The binder covered a mostly helical patch of its target, where small hydrophobic side chains lay among acidic ones and loops formed the rim. The target was the Microbacteriaceae enamine deaminase RidA, a YjgF/YER057c/UK114 family protein that clears reactive enamine intermediates. All structures and binding outcomes here were computed, not measured.

Target sequence: MTSDRRVIAPWAGDEKIGYLQGGIETTGGNILWLSGTTATRERQAQHVGDIAAQAVFALEKTGTALREAGYAWSDVVRLNWYVKASHLEQFWAVGNDAVGRFLGEVGCKAAGVFLAVESLAHPDMLCEFEATAVK

Starting minibinder, 76 residues: GILSAEFEQINPDSYLLEVLYEDDDGNIEKIYLRLMRMDDDDDPSEEALYKFILVIIDDDGNSETIVFYAYLPKLN

The two are predicted to dock like this:
Amino acid sequence: MTSDRRVIAPWAGDEKIGYLQGGIETTGGNILWLSGTTATRERQAQHVGDIAAQAVFALEKTGTALREAGYAWSDVVRLNWYVKASHLEQFWAVGNDAVGRFLGEVGCKAAGVFLAVESLAHPDMLCEFEATAVK
Amino acid sequence: GILSAEFEQINPDSYLLEVLYEDDDGNIEKIYLRLMRMDDDDDPSEEALYKFILVIIDDDGNSETIVFYAYLPKLN
């Protein structure tokens, strides 16, 4: 079974950014609800202090979960971005572009939110991504 | 000393300088300076307000970020 999709684009400029300003309506299909990912491997933080490297690491983990479930990045309809407030300016300096390049390369163009949060589950986690896919 | 340096325009309103630096003890630092235009694209002025974000990340995962602002002639 495959889903039907309708991109909701009420505002100009979606072609110049890595996300959808409106949203995506889906009809039918299966829904994959993924846990949030962080730059952690075997309970150890990776790339401590480096939010751009951590973001790419976390997104690669999301990609692994997608592949294990038989989904592609192009099936992702919602991607939420959570950034630790202490590193928000580093994210604007270098993190946002790193994420944008990753998402462009894998073909992900999703709705979602960006939030700065006081903390994540561990002090060395600087960002977290939560994806939902439909196909 | 400087191991590498790259300066590029990221988009019409933004520039990034990235420097990889090795100190006298052999420690490696990543240094970024991001310039971001903050005012309205429709502003007819010859100058614009830019936000500067300086980021220094060392080998141990320590990072420091400094933000400051200045008016500059509009950068192409």

The binder met this surface with its β-strands. Its L16 and Y32 rested on target V94, while I53, V55, T65 and V67 covered the target helix from E89 to A93. Binder K30, R34 and K51 formed salt bridges with target D50, D97 and E89, respectively. At the rim, binder I57 lay against target D50, and binder S63 hydrogen-bonded to target H87.

Each variant was made from the best design so far, the incumbent, and compared with it.

## Variant 1: V55H+T65R

Against the starting design, V55H+T65R likely lost on binding, and by a wide margin. Binder V55 on strand 4 had touched target Q90, and T65 on strand 5 had touched target E89. Arginine might have paired with that glutamate, but the variant could not be placed reliably on the target. Either larger side chain may have crowded the helix.

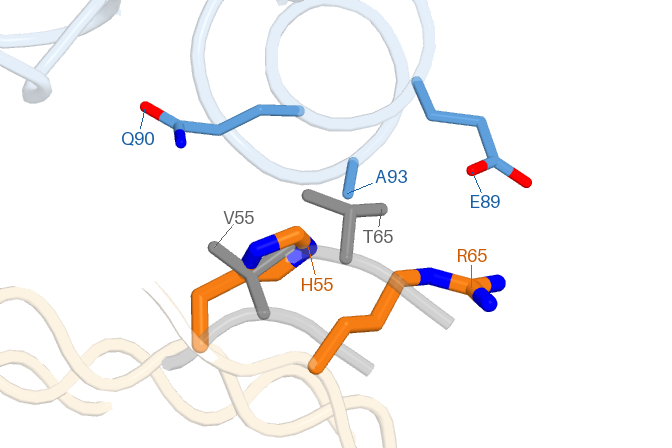
V55H+T65R beside target E89, Q90 and A93, with old side chains gray, new ones orange and target residues blue. Here and below, any dashes link polar atoms that lie close in one sampled model; only those that persist from model to model count as bonds in the text.

## Variant 2: L16K+K30T

L16K+K30T was predicted to weaken binding greatly. It put a charge on strand 2 where leucine had met the hydrophobic target V94, and removed the strand 3 lysine that paired with target D50. Either could have been costly, and no dependable complex emerged.

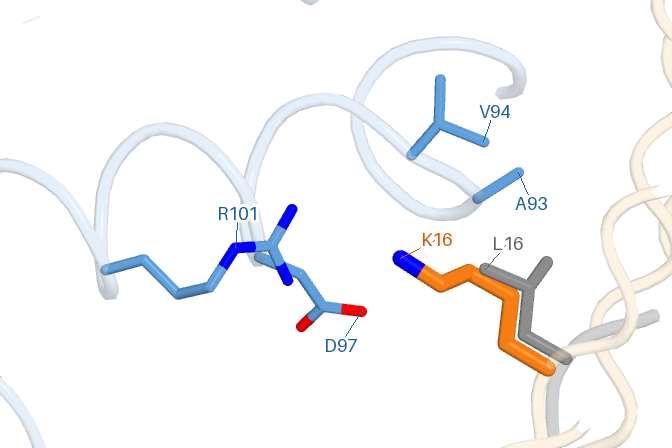
L16K with target A93, V94, D97 and R101.

## Variant 3: R34K

The R34K variant showed improved predicted binding and became the incumbent. On strand 3, lysine kept the salt bridge to target D97 and the hydrogen bond to the A93 backbone, but gave up arginine's bond to the W92 backbone and its packing against A93.

Elsewhere, binder E8 gained a salt bridge to target R101, and binder Y32 gained packing and a hydrogen bond with target D50. Binder L16 drew away from target V94, as did K51 and I53 from target E89. The slimmer cation may have let the sheet settle differently while preserving the charge pair.

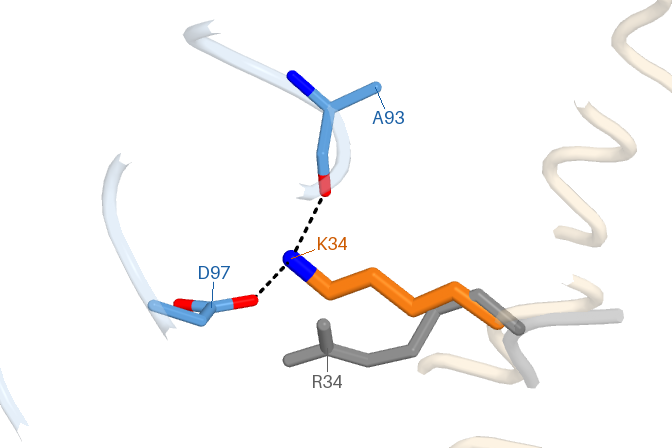
R34K with target A93 and D97, the old binder superimposed on the new pose.

## Variant 4: K34Y+G61Q

By the model's reckoning, K34Y+G61Q was a far weaker binder than the incumbent, with no convincing placement. Tyrosine could not replace the charge that binder K34 offered target D97. Glutamine also added bulk on strand 5, where glycine had grazed target V48 and G49, so the loss could not be assigned to either change.

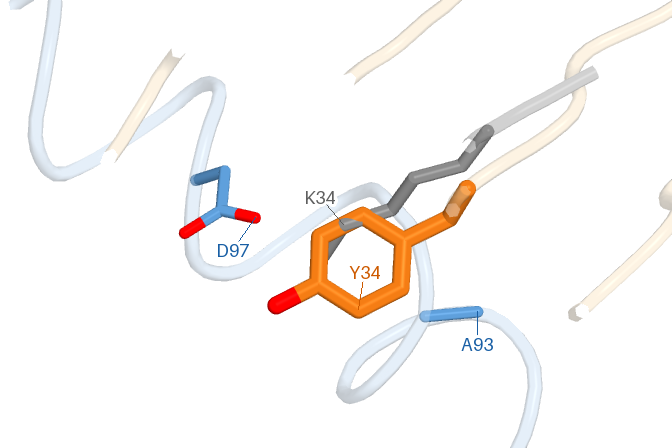
K34Y near target A93 and D97.

## Variant 5: S63L

Against the incumbent, S63L likely lost heavily on binding. Binder S63, on strand 5, hydrogen-bonded to target Q90 in the incumbent. Leucine's side chain was larger and unable to make that bond. Its own contacts were uncertain, but this single change suggested that the site suited a compact polar residue.

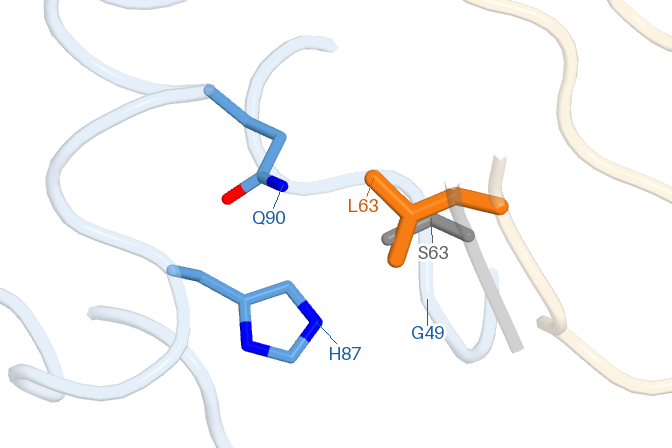
S63L among target G49, H87 and Q90.

## Variant 6: Y32F+I57N

Y32F+I57N sharply weakened modelled binding and left the docking unresolved. Binder Y32, on strand 3, had lain against target D50, A52 and V94 and hydrogen-bonded to D50. Binder I57, on strand 4, had covered target G49 and D50. Removing the hydroxyl and making the neighbour polar may together have loosened the hold on this target loop.

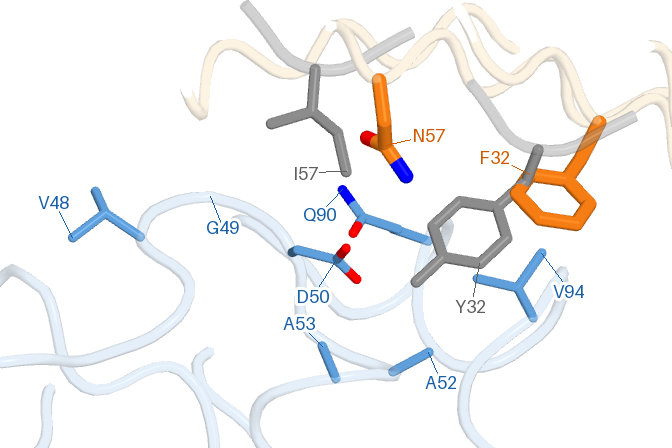
Y32F+I57N with target residues including G49, D50, A52 and V94.

## Variant 7: Y32W

The Y32W variant showed much reduced binding in the prediction. Tryptophan still reached target V94 but lost tyrosine's contacts with D50 and A52. Binder L16 regained target V94, and binder K34 regained the target W92 backbone and packing on A93, while the links from binder E8 to target R101 and binder S63 to target Q90 disappeared. The larger ring apparently fitted poorly between helix and loop, despite the added helix contacts.

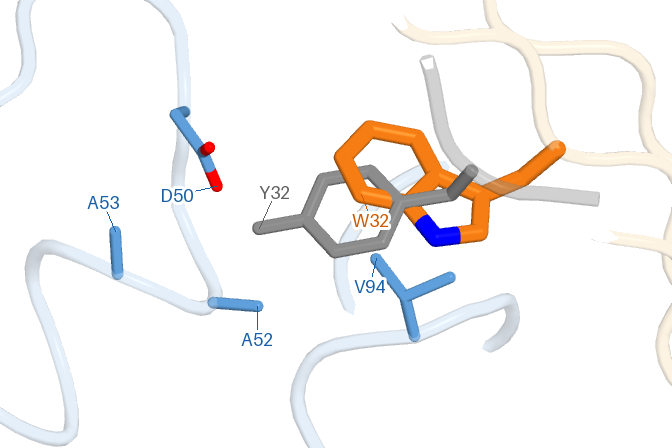
Y32W beside target D50, A52, A53 and V94.

## Variant 8: K34N+S63A

The model rated K34N+S63A a weaker binder than the incumbent. Asparagine preserved the hydrogen bond to the target A93 backbone but lost the salt bridge to D97. Alanine gave up serine's bond to target Q90 and only brushed G49 and Q90. Both changes removed a polar interaction, and either could account for the decline.

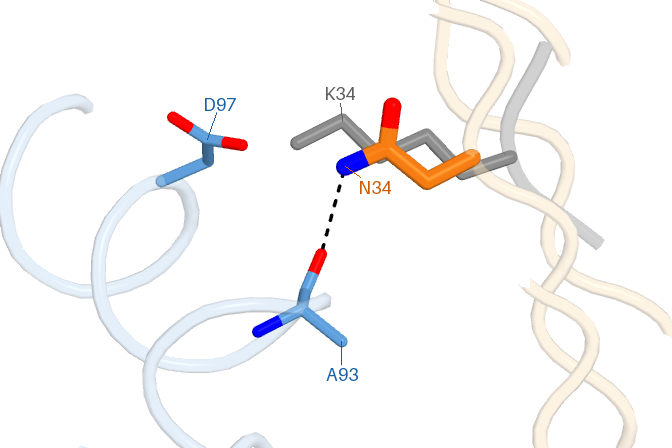
K34N with target A93 and D97.

## Variant 9: L16I+K34T

L16I+K34T likely fell far behind the incumbent on binding, and its position on the target was uncertain. Binder L16 had made only marginal contact with target V94, whereas K34 had paired with target D97. Losing that charge was a plausible cause, although the branching of isoleucine could also have mattered.

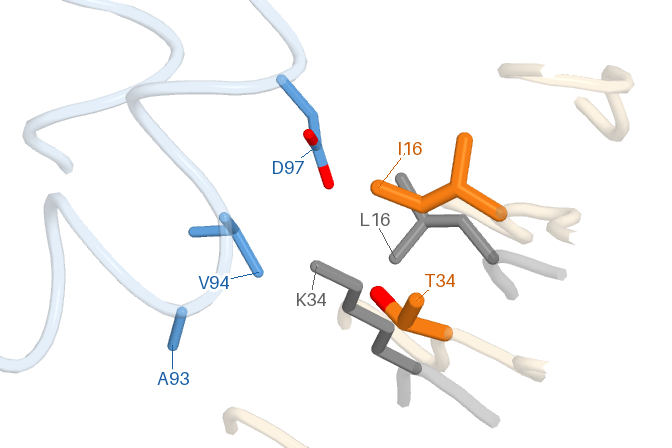
L16I+K34T near target A93, V94 and D97.

## Variant 10: E8Y+Y32W

E8Y+Y32W greatly weakened computed binding and gave no trustworthy complex. The strand 1 change removed the acid that paired with target R101. Since Y32W had already done severe harm alone, this variant revealed little about binder position 8.

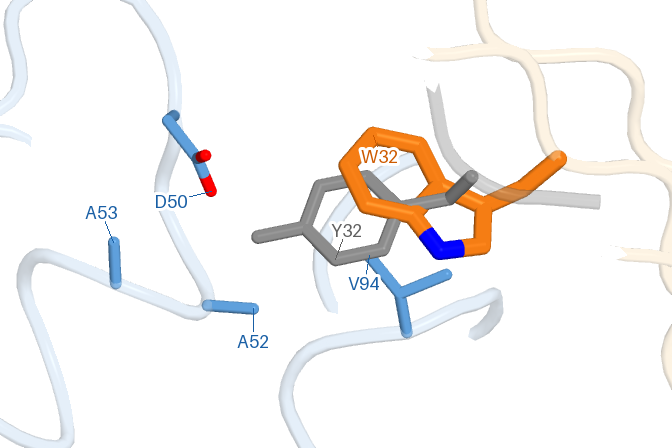
Y32W with target D50, A52, A53 and V94.

## Variant 11: Y32K+S63T

The Y32K+S63T variant showed a steep drop in predicted binding. Lysine could in principle have paired with target D50, but no reliable arrangement supported this. It lacked the flat ring that had spanned target D50, A52 and V94, while threonine added a methyl group that may have disturbed the bond to target Q90.

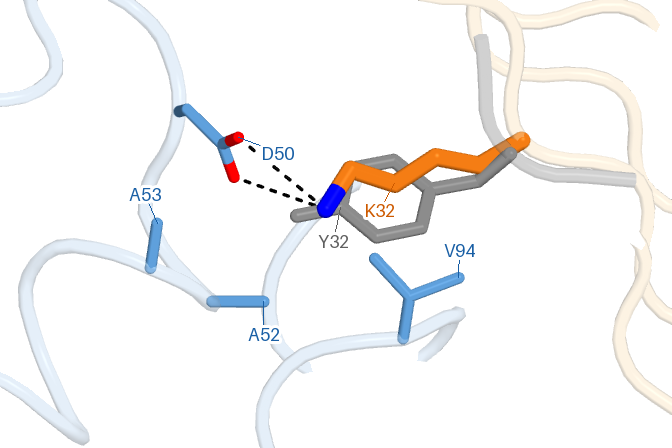
Y32K near target D50, A52, A53 and V94.

## Variant 12: K30N+T65Y

By the model's estimate, K30N+T65Y bound far more weakly than the incumbent. Asparagine removed the charge facing target D50, and tyrosine put a large ring where threonine had just skimmed target E89. With no settled structure to inspect, lost attraction and crowding both remained possible.

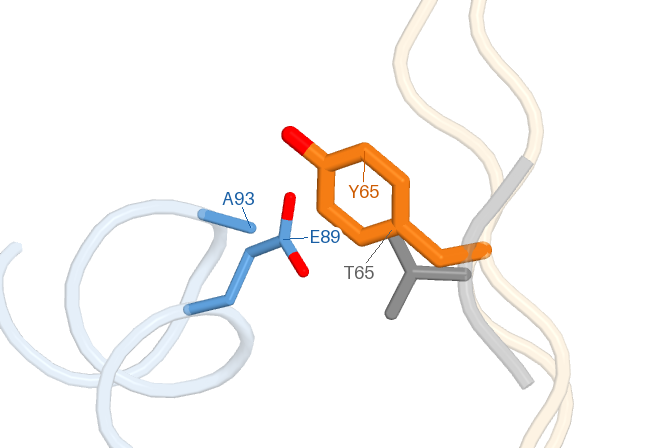
T65Y beside target E89 and A93.

## Variant 13: V55S+G61Q

Against the incumbent, V55S+G61Q likely lost badly on binding. Serine offered less nonpolar surface than the valine that had rested on target Q90, and glutamine replaced a flexible glycine beside target V48 and G49. Packing or backbone shape may have suffered, but the complex was too uncertain to tell.

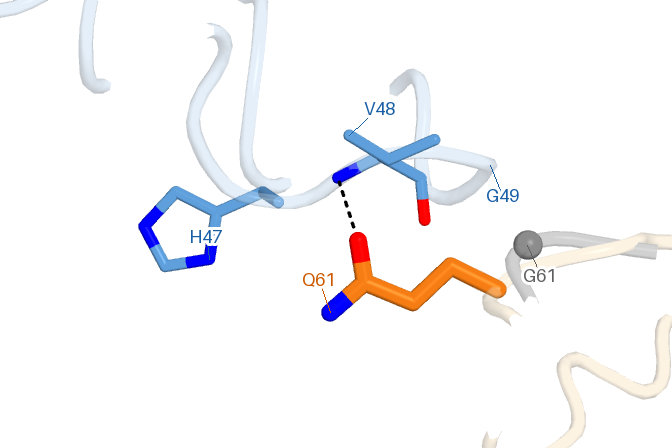
G61Q next to target H47, V48 and G49.

## Variant 14: L16M+Y32F

L16M+Y32F was expected to weaken binding severely, and no clear binding geometry emerged. Both changes were chemically conservative. Even so, phenylalanine could not reproduce tyrosine's hydrogen bond to target D50, and methionine brought a longer, more flexible chain near target V94. Hydrophobic character alone seemed insufficient at this pair of positions.

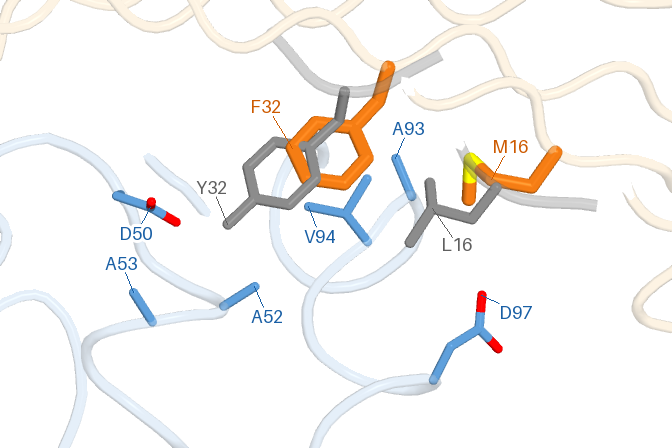
L16M+Y32F with target residues including D50, A52, A93 and V94.

## Variant 15: D60N+G61W

The D60N+G61W variant showed reduced modelled binding. Binder D60, in a loop, had lightly touched target V48, and asparagine made no lasting contact. Tryptophan packed against V48, which glycine had only grazed. That new contact was not enough, perhaps because the backbone at the start of strand 5 favored glycine.

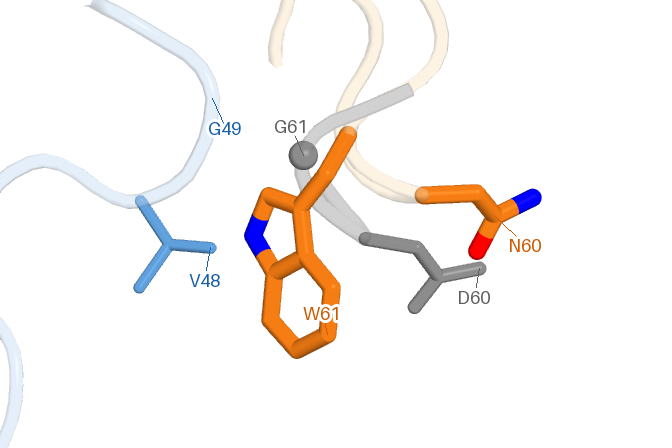
D60N+G61W beside target V48 and G49.

## Variant 16: E8D+Y32F

The model judged E8D+Y32F a weaker binder than the incumbent. The shorter acid no longer reached target R101, and phenylalanine kept target V94 but lost D50 and A52. Binder I57 and S63 also lost target G49 and Q90, respectively, while binder L16 gained target V94 and binder K34 added contacts with target W92 and A93. The pattern resembled that of Y32W, though here E8D may have shared the cost.

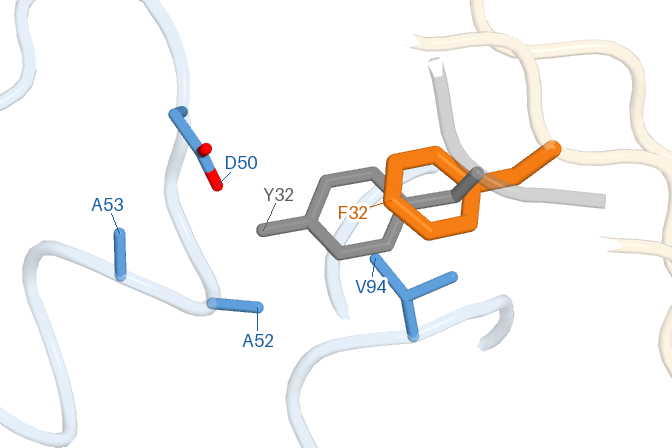
Y32F among target D50, A52, A53 and V94.

## Variant 17: D60N+S63D

Against the incumbent, D60N+S63D likely won on binding, and both changes were carried forward with R34K. Binder D63 packed against target G49 and hydrogen-bonded to H87, in place of serine's bond to Q90. Binder N60 had no stable partner. Binder L16 returned to target V94, and binder K34 recovered the target W92 backbone bond and A93 packing, while binder E8 and Y32 let go of target R101 and D50, respectively.

A short carboxylate was a natural hydrogen-bond acceptor for histidine, which offered a plausible explanation. Neither change was tested alone, however, so the gain belonged to the pair.

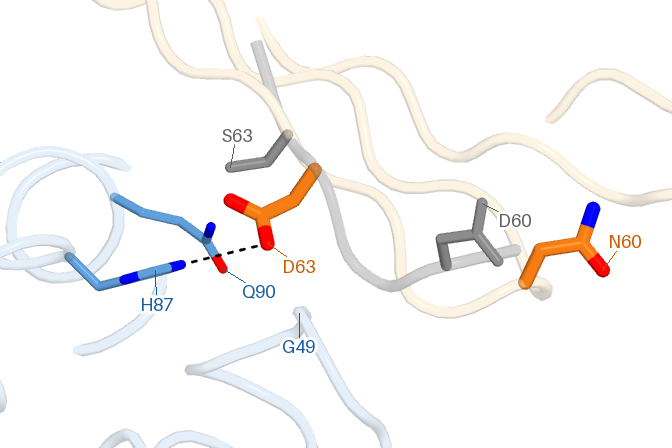
D60N+S63D with target G49, H87 and Q90.

## Variant 18: K51R

K51R greatly weakened predicted binding. In the new incumbent, binder K51 on strand 4 formed a salt bridge with target E89, but arginine held no steady contact despite its equal charge. Binder I53 also lost target E89, L16 lost target V94, and K34 lost the target W92 backbone. The return of binder E8 to target R101 and Y32 to target D50 did not compensate. Similar shifts had accompanied the favorable R34K, so the contacts did not readily explain so large a loss.

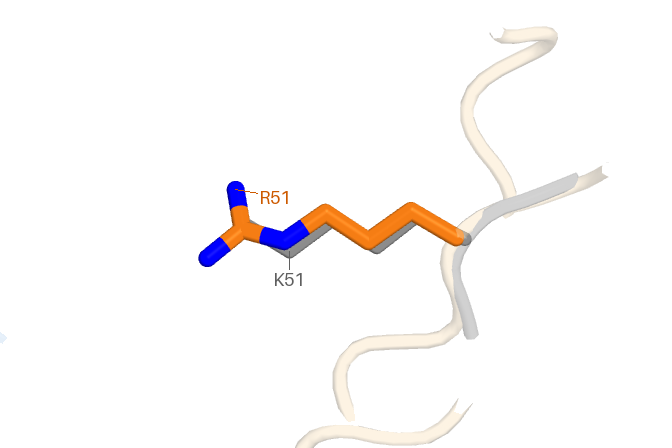
K51R with the old binder superimposed on the new pose and no target residue near enough to draw.

## Variant 19: E18S+M38Q

The E18S+M38Q variant showed improved computed binding and became the incumbent. Neither binder position 18, on strand 2, nor position 38, in a loop, made a persistent target contact before or after. The contacts therefore did not explain the gain, although removing a negative charge might have eased the approach to an acidic surface.

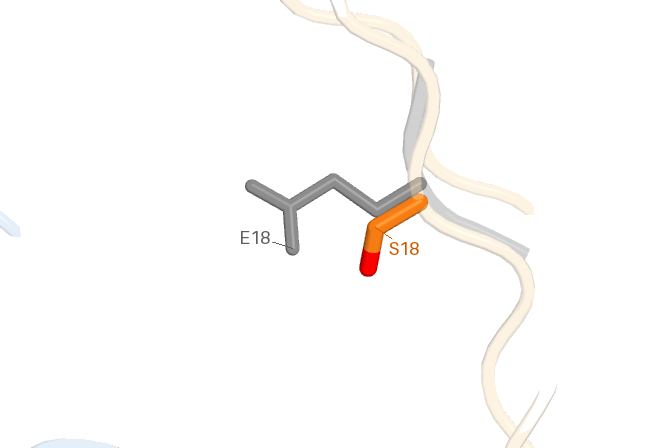
E18S, with no target residue close enough to show.

## What the predictions favored

The best design overall carried E18S+R34K+M38Q+D60N+S63D. It was predicted to bind far better than the start, and its interface was modelled with confidence.

Final sequence: GILSAEFEQINPDSYLLSVLYEDDDGNIEKIYLKLMRQDDDDDPSEEALYKFILVIIDDNGNDETIVFYAYLPKLN

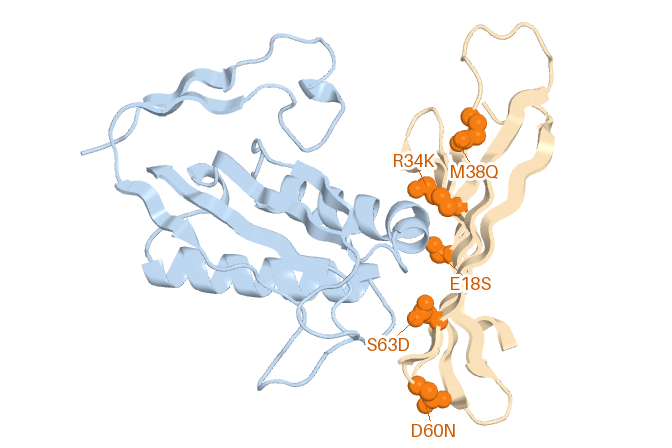
The final complex, with the target pale blue, the binder pale orange and side chains that differ from the start as orange spheres.

The predictions favored a sheet that answered the target's acids with lysines: binder K30 for target D50, K34 for D97 and K51 for E89. Lysine beat arginine at positions 34 and 51 in single changes. Every variant that removed the charge at 30 or 34 fared worse, though each carried another change too.

Among those charges, the favored binder kept its original packing residues: L16 and Y32 on target V94, I53 across target E89, W92 and A93, V55 on target Q90, I57 on target D50, and T65 and V67 on target E89. No variant replacing Y32 matched its incumbent, yet the final design lacked that residue's bond to target D50, so the bond alone was an incomplete explanation. At the rim, binder position 63 did best with a small polar side chain, especially aspartate facing target H87, in combination with N60.

The clearest things to avoid were tryptophan at binder position 32, arginine at 51 and leucine at 63, each of which sharply lowered predicted binding alone. Paired changes argued more tentatively against putting polar residues at 16, 55 or 57, or adding bulk at 61 or 65.